Q: A lone tryptophan sits in a helix at the binding site on thiamine-phosphate kinase from Methylobacterium indicum.
The target is: EAAALASCPLLGGDTVRASGPMLLGITALGEVPSGTMVRRGGARVGDRLLVSGSIGDAALGLKLRQKPAAAWGDALSYPVRAALVDRYLHPRARLPLAPHLRAHARAAMDVSDGLVGDLAKMMRAADLSAEIEIDPIPLSDAARAALAVEPGLLDVALTGGDDYEILCAVDPAAVPALQAAAERAGVPLTEIGTVTEGGAPPVLRDAKGEIRHFRSGSFSHF
The starting nanobody is: QVQLQESGGGLVQAGGSLRLSCAASGNISNILNTGWYRQAPGKERELVAGILSEGRTFYADSVKGRFTISRDNAKNTVYLQMNSLKPEDTAVYYCAVVEPSSGGGFGLYVYWGQGTQVTVSS

Computed backbone of the complex, before any changes:
């Protein structure tokens, strides 16, 4: 059922006896026209950085599951709490973006280990950097309610994992076409910054223009 | 732009009481939350209590039953009544106001006061 919902048919499978913990292996096969694969490392200086959907819900939902009695969680209505936990429990693949990313994006990747960390990975793969404005980074109404109560959750939202949104780098000339296609597909893309030269870590600025520093790669990696 | 002025801090013996005030001035049209936060030496700033625009209040577990937050809308002032104070309540207490910005996404402005010292002696 999950494979059918993701337009990824199950082609086969097998069960074997294993000595040790249960193991699940999944192999996915696909194809693209020659030369059209959108890789993590294709960004160029001057490209615009865009992110799909909204960032931070899953990380906040996880926090609510880990500390259900936290004061900021108690301040939220049940529907808001449920929305955040739902994003953690039920990631939404952004499959409708795939043909449009193939047509317009120079680089793309999932945001799975937090936007700040994954942005750094994308830029490192191209030996480049980026300048990001934090204020336009898309935030759901539920996450906004949480940050209104506890502003320190901004760091959790931007560095926490499991968003499964798409981060992409796009030639400025292609941004309007890509955004229009994404809107028609029901998965909005929001411009958050620009690829810059140099190998320094990306720079993220808050609403006051001040650089915000985050700890990246603070635990095991994928 | 919002400006915040805290008052009411000071030195008090354990078991005593203090009342903190946070007066907001400036362009105050759409506050989402006004809260009290505290930071003890060597610790991270933590939420103590808050009051939402619709009047609902919330408290950290460590202060429930001892602290009460209230608001006077006519004066744009939020109060924190702190009773049965303990040495562990010693910290700099900050008032913060959260309001929406005109931007999208993370469009929230957070205004912090300068802080007021509360010291509880044993």
């Amino acid at each position: 059922e999950a494979a059918a919902l993701a337009s990824c048919p199950l082609l086969g499978g097998d069960t074997v006896r294993a000595s040790g913990p249960m193991l699940l292996g999944i192999t996915a096969l696909g194809e693209v026209p020659s030369g059209t694969m959108v890789r993590r490392g294709g960004a160029r200086v001057g490209d615009r950085l865009l992110v799909s959907g909204s960032i931070g819900d899953a990380a906040l939902g996880l926090k609510l599951r880990q500390k259900p009695a936290a004061a900021w969680g108690d301040a939220l209505s049940y529907p808001v709490r449920a929305a955040l936990v739902d994003r953690y429990l039920h990631p939404r693949a952004r499959l409708p973006l795939a043909p449009h990313l193939r047509a317009h994006a120079r680089a793309a990747m999932d945001v799975s280990d937090g936007l700040v960390g994954d942005l750094a990975k994308m830029m490192r793969a191209a030996d480049l950097s980026a300048e990001i404005e934090i204020d336009p980074i898309p935030l759901s109404d539920a996450a906004r309610a949480a940050l209104a109560v506890e502003p320190g959750l901004l760091d959790v939202a931007l560095t926490g994992g499991d968003d499964y949104e798409i981060l992409c780098a796009v030639d400025p000339a292609a941004v309007p076409a890509l955004q229009a296609a994404a809107e028609r597909a029901g998965v909005p893309l929001t411009e958050i910054g620009t690829v810059t030269e140099g190998g320094a870590p990306p720079v993220l600025r808050d609403a006051k223009g001040e650089i915000r520093h985050f700890r990246s790669g603070s635990f095991s990696h994928f | 732009q919002v400006q915040l002025q805290e008052s009411g801090g000071g030195l008090v013996q354990a078991g005593g009481s203090l009342r903190l005030s946070c007066a907001a001035s400036g362009n105050i049209s759409n506050i989402l939350n006004t809260g009290w936060y505290r930071q003890a030496p060597g610790k991270e700033r933590e939420l103590v209590a808050g009051i939402l625009s619709e009047g609902r209040t919330f408290y950290a577990d460590s202060v429930k039953g001892r602290f009460t937050i209230s608001r006077d809308n006519a004066k744009n002032t939020v109060y924190l009544q702190m009773n049965s104070l303990k040495p562990e309540d010693t910290a700099v207490y900050y008032c913060a106001v959260v309001e929406p910005s005109s931007g999208g996404g993370f469009g929230l402005y957070v205004y912090w006061g300068q802080g007021t010292q509360v010291t509880v002696s044993s």
How should I read what follows?

A: Every structure and outcome is a computational prediction, not an assay result. Numbering is sequential along each chain. Each step alters the incumbent, the best nanobody so far.

Q: Would R56L with Y109H be expected to raise or lower binding?

A: Lower it sharply, most likely. In the incumbent, Arg56 in CDR2 hydrogen-bonds to the target's Ala75 backbone, and Tyr109 in CDR3 rests on its Ala207. Leucine cannot make that bond, but with no reliable pose for the variant, neither substitution can be singled out.

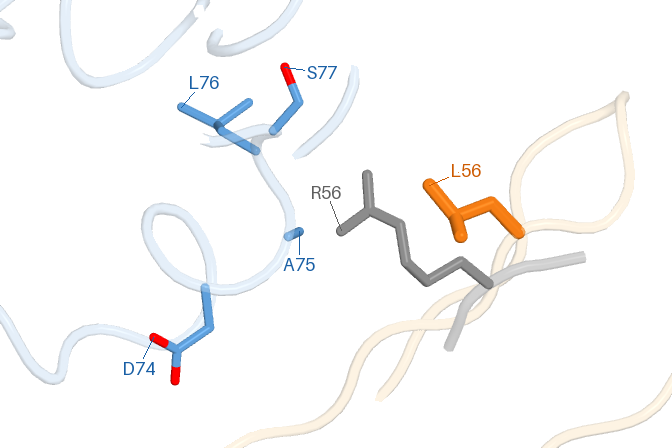
R56L near the target's Asp74 and Ala75, with the old side chain gray, the new one orange and target residues blue. Here and below, any dashes link polar atoms that lie close in one sampled model; some don't hold up in repeat predictions, and the text doesn't count them.

Q: Can I order L32I, F106L and L108V together without losing binding?

A: No, predicted binding drops. Leu32 in CDR1 meets the target's Ala148. In CDR3, Leu108 lies against the target's Arg144 and Leu147, while Phe106 nestles among its Ile134, Ile137, Leu139 and Leu147. The variant's pose is uncertain, but smaller side chains may underfill this greasy patch.

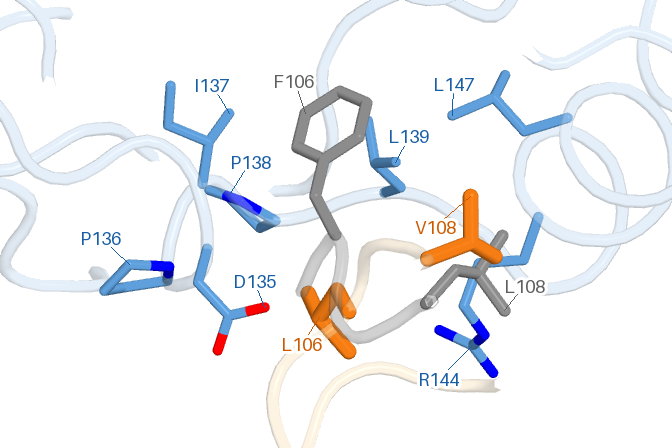
F106L and L108V near the target's Ile137, Leu139 and Leu147.

Q: Does F106Y reduce affinity?

A: Yes, predicted affinity falls steeply. Besides packing, Phe106 pairs its backbone with the target's Asp135 and Ile137. Tyrosine adds only a hydroxyl, which may be hard to accommodate in this particular design, though no trustworthy pose shows why.

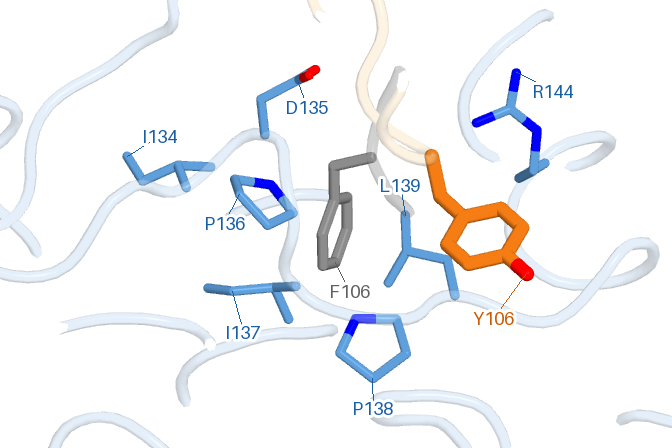
F106Y near the target's Ile134, Ile137 and Leu139.

Q: Does L108K with Y109N leave affinity intact?

A: No, computed affinity drops greatly. Lysine would put a positive charge by the target's Arg144 and Leu147, and asparagine removes the ring against its Ala207. Either could hurt, and the model cannot place this variant dependably.

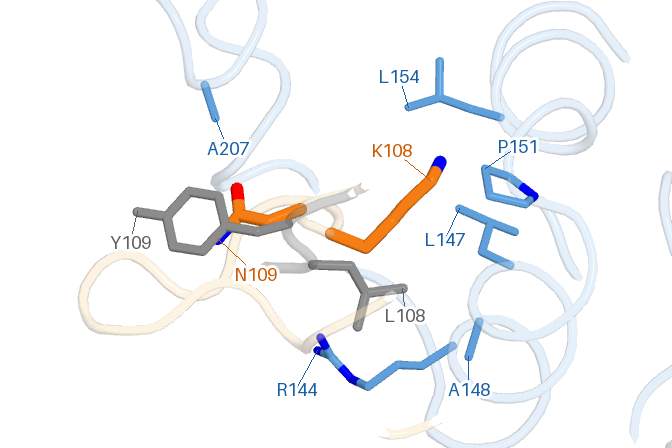
L108K and Y109N, laid onto the earlier pose, near the target's Arg144, Leu147 and Ala207.

Q: What happens to binding with F58H, P100S and S102R?

A: It is predicted to go up, making this the incumbent. His58 in CDR2 keeps phenylalanine's contacts with the target's Ala75 and Val149. In CDR3, Ser100 hydrogen-bonds to the target's Arg144, which proline's side chain cannot do, while Arg102, like the serine before it, finds no lasting partner. The new bond may help, but the substitutions share the credit.

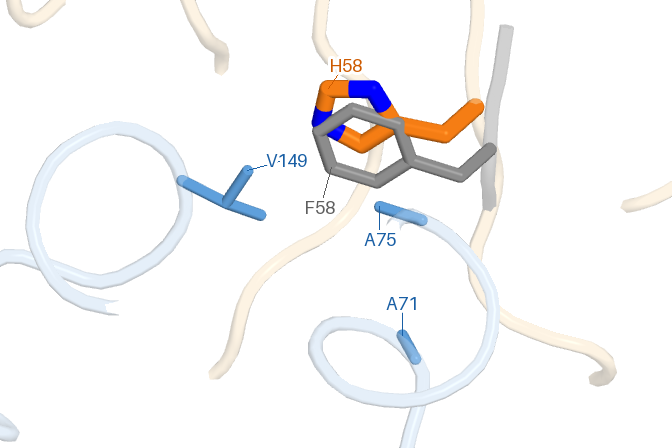
F58H beside the target's Ala75 and Val149.

Q: Would R56K with Y109D be expected to raise or lower binding?

A: Raise it, most likely, and both carry forward. Lys56 only grazes the target's Asp74 to Leu76, and Asp109 gives up the contact with its Ala207. The binder's Ser100 and Gly105 also lose their bonds to the target's Arg144. These contacts do not explain the gain.

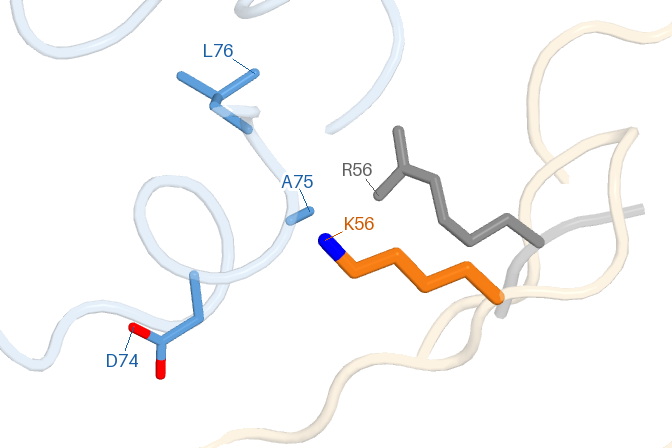
R56K beside the target's Asp74, Ala75 and Leu76.

Q: Can I order V98A, G103Y and G104A without losing binding?

A: No, expect a large loss. Val98 in CDR3 sits against the target's Ala148, and both glycines brush its Asp135. No convincing pose emerges; alanine at 98 may leave a gap, or the loop may need the glycines' flexibility.

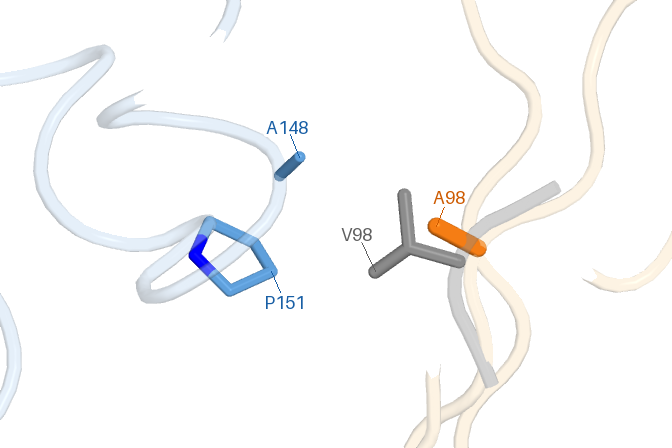
V98A, laid onto the earlier pose, near the target's Ala148 and Pro151.

Q: Does N33Q reduce affinity?

A: Yes, heavily, in the prediction. Asn33 in CDR1 hydrogen-bonds to the target's Ala148 backbone. Glutamine, one carbon longer, bonds to the backbone of its Val149 instead and leans on that residue. The amide's exact reach seems to matter.

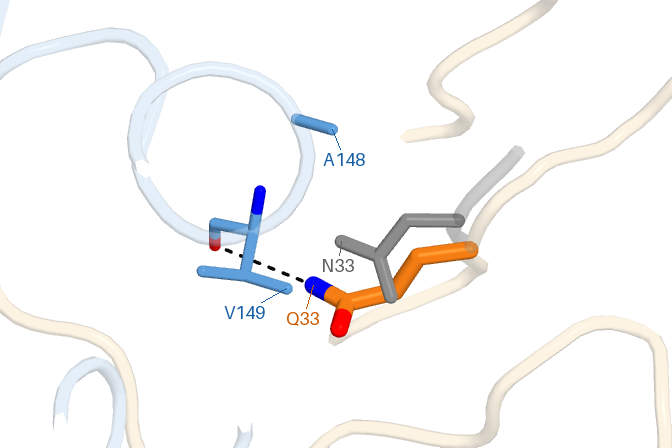
N33Q beside the target's Ala148 and Val149.

Q: Does Y59G with F106Y leave affinity intact?

A: Predicted affinity actually increases, giving a new incumbent. Position 59 in CDR2 only skims the target's Ala71 either way. Tyr106 keeps much of phenylalanine's packing and adds backbone bonds to the target's Asp135, Ile137 and Arg144. The binder's Gly105 regains its bond to Arg144, though its Lys64 loses a salt bridge to the target's Asp74. Since F106Y alone fared badly earlier, its effect apparently depends on Y59G or the intervening substitutions.

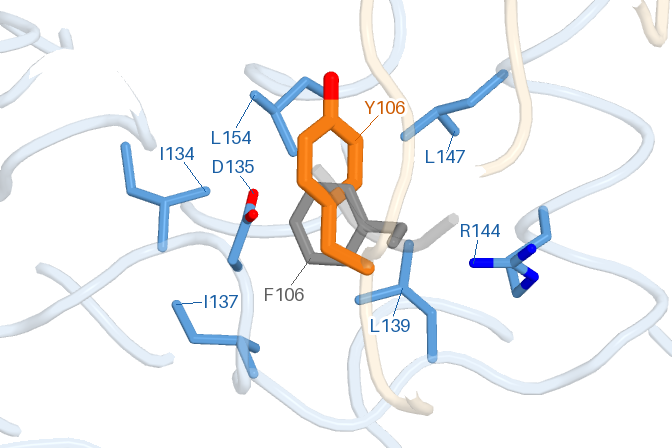
F106Y among the target's Ile134, Leu139, Leu147 and Leu154.

Q: What happens to binding with N30G and H58Y?

A: It is predicted to go far down. Position 30 in CDR1 has no stable contact before or after. Tyr58 adds the target's Val149 to histidine's contact with its Ala75, and the binder's Lys56 gains a bond to Ala75, but its Leu32 leaves the target's Ala148. That loss might matter, though the contacts give no clear explanation.

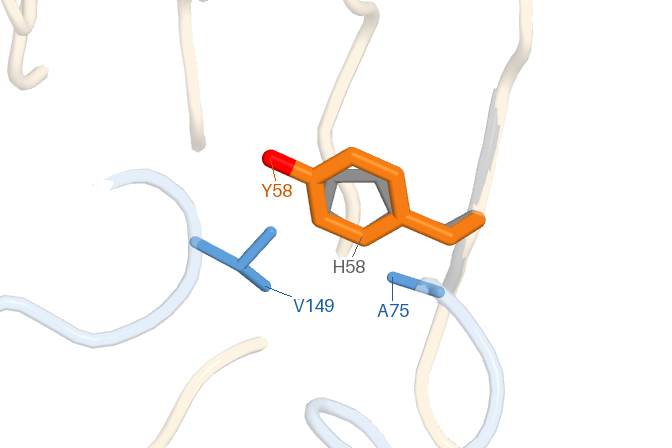
H58Y beside the target's Ala75 and Val149.

Q: Would S101H be expected to raise or lower binding?

A: Raise it, most likely, so it joins the incumbent. Ser101 in CDR3 hardly reaches the target's Asp135, whereas histidine lies against it and hydrogen-bonds to it. The binder's Arg102 now forms a salt bridge with that aspartate and a backbone bond to the target's Arg144, and its Gly107 also bonds to Asp135. Histidine seems to organize the loop around the acid.

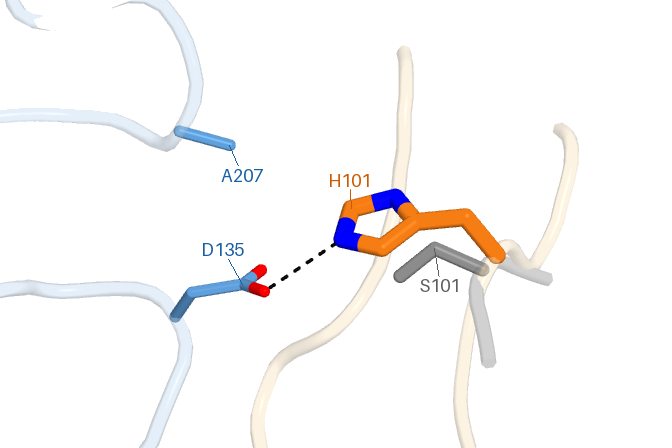
S101H near the target's Asp135 and Ala207.

Q: Can I order N33S with S100T without losing binding?

A: No, modelled binding drops sharply. Asn33 bonds to the target's Ala148, and Ser100 again bonds to its Arg144. Serine may be too short at 33, or threonine's methyl may crowd the loop; without a credible pose, both are guesses.

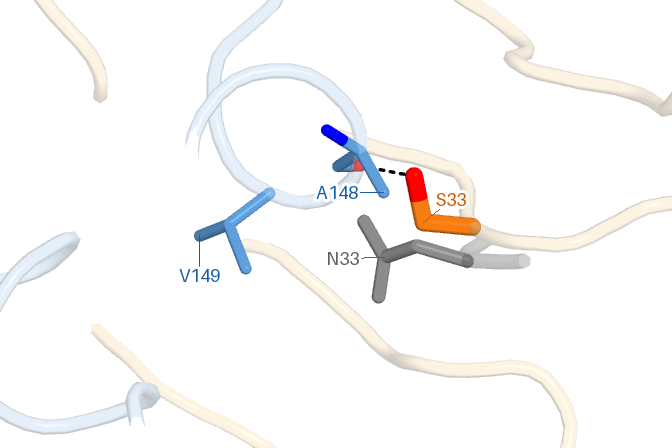
N33S near the target's Ala148 and Val149.

Q: Does V98L reduce affinity?

A: Yes, a large decrease is predicted. Val98 fits against the target's Ala148, and the leucine variant finds no settled pose. Alanine also appeared in a losing variant, so this spot may be sized for valine.

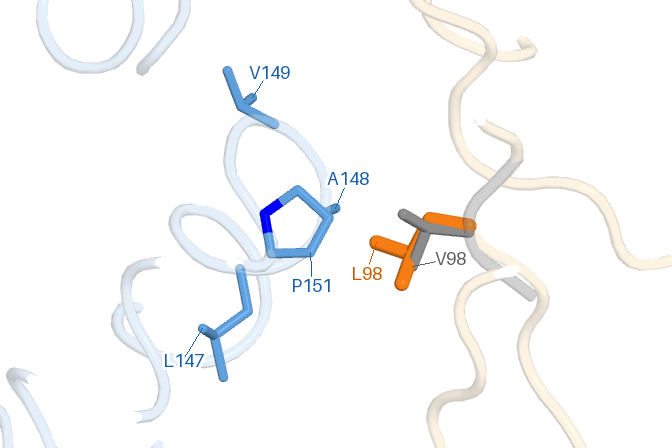
V98L near the target's Ala148 and Pro151.

Q: Does R102Y with G103Q leave affinity intact?

A: Yes, predicted affinity is about the same, and the incumbent stays. Tyr102 trades arginine's salt bridge for packing against the target's Asp135 and Pro136, keeping the backbone bond to its Arg144. Gln103 loses glycine's faint touch on Arg144. Packing may compensate for the lost charge pair.

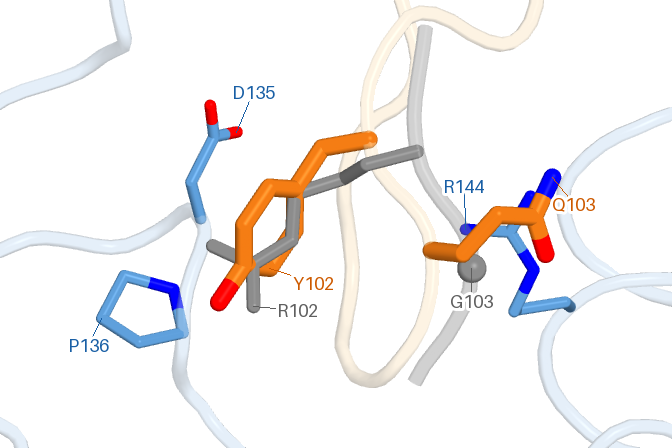
R102Y and G103Q near the target's Asp135, Pro136 and Arg144.

Q: What happens to binding with L32G and L108W?

A: It is predicted to plunge. Glycine removes the side chain that meets the target's Ala148, and tryptophan puts a bulky ring where leucine meets its Leu147. A gap or a clash is plausible, but the pose is too uncertain to tell.

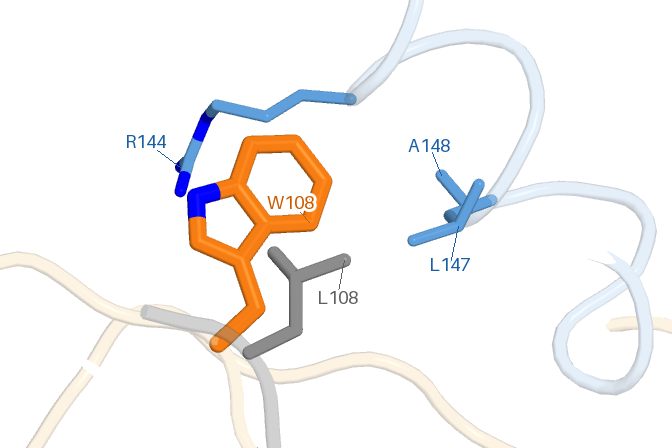
L108W, laid onto the earlier pose, near the target's Arg144 and Leu147.

Q: Would N33S with R102H be expected to raise or lower binding?

A: Lower it greatly, most likely. The variant has no reliable pose, and it replaces the side chains that bond to the target's Ala148 and Asp135. Position 102 tolerated tyrosine, while every variant replacing Asn33 fares badly, so suspicion falls on N33S.

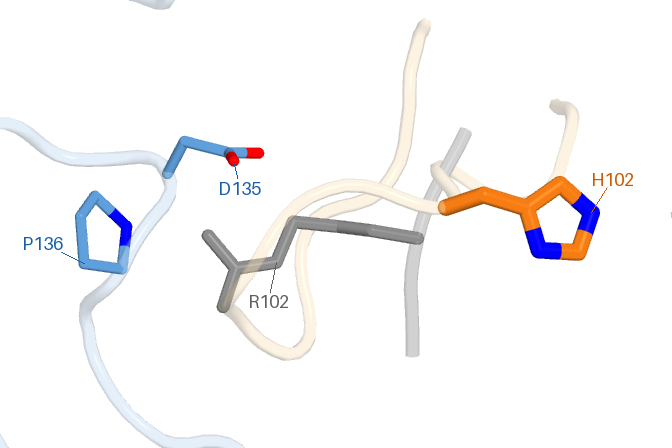
R102H near the target's Asp135 and Pro136.

Q: Can I order G105A with Y106L without losing binding?

A: No, predicted binding drops. Ala105 in CDR3 keeps its bond to the target's Arg144 and adds contact with its Pro138. Leu106, however, loses the target's Leu147 and Leu154 and the backbone bond to its Ile137, while the binder's Arg102 loses its salt bridge. Leucine may be too small here, although it is never tried alone.

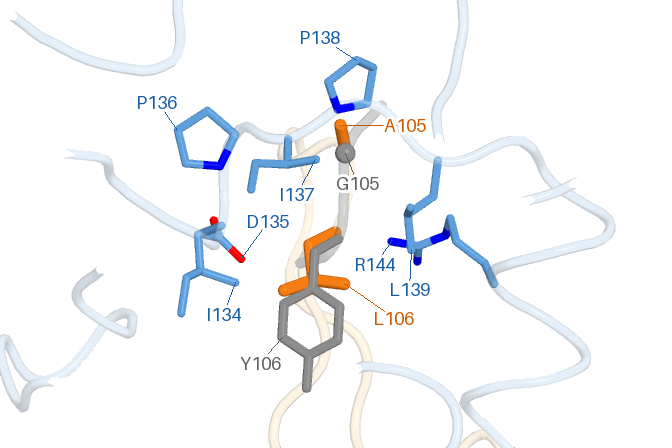
Y106L and G105A near the target's Ile137, Pro138 and Leu139.

Q: Which design comes out best?

A: The incumbent carrying R56K, F58H, Y59G, P100S, S101H, S102R, F106Y and Y109D. It has a confidently modelled interface and is predicted to bind far better than the start.
Its sequence is: QVQLQESGGGLVQAGGSLRLSCAASGNISNILNTGWYRQAPGKERELVAGILSEGKTHGADSVKGRFTISRDNAKNTVYLQMNSLKPEDTAVYYCAVVESHRGGGYGLDVYWGQGTQVTVSS

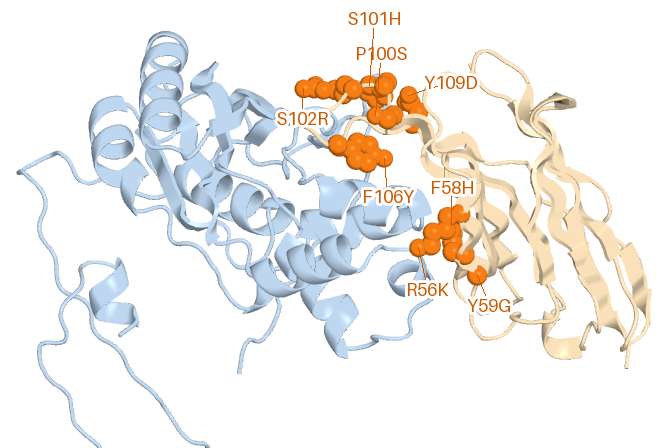
The final complex, with the target pale blue, the binder pale orange and side chains that differ from the start as orange spheres.

Q: What does this target want from a binder?

A: The predictions favor an aromatic ring at binder position 106, set among the target's Ile134, Leu139, Leu147 and Leu154, with the choice of phenylalanine or tyrosine depending on context. They favor polar partners for the target's Asp135 and Arg144: histidine at 101, serine at 100 and the CDR3 backbone, with arginine or tyrosine at 102.

Around the target's Leu147 and Ala148, they favor keeping the binder's Leu32, Asn33, Val98 and Leu108. The binder's His58 meets the target's Ala75, and its framework Tyr37 and Leu47 cover the target's Pro151 and Trp72, respectively.

They argue against resizing 33 or 98 and, less firmly because other substitutions came along, against leucine at 106, tyrosine at 58, and bulk or positive charge at 108.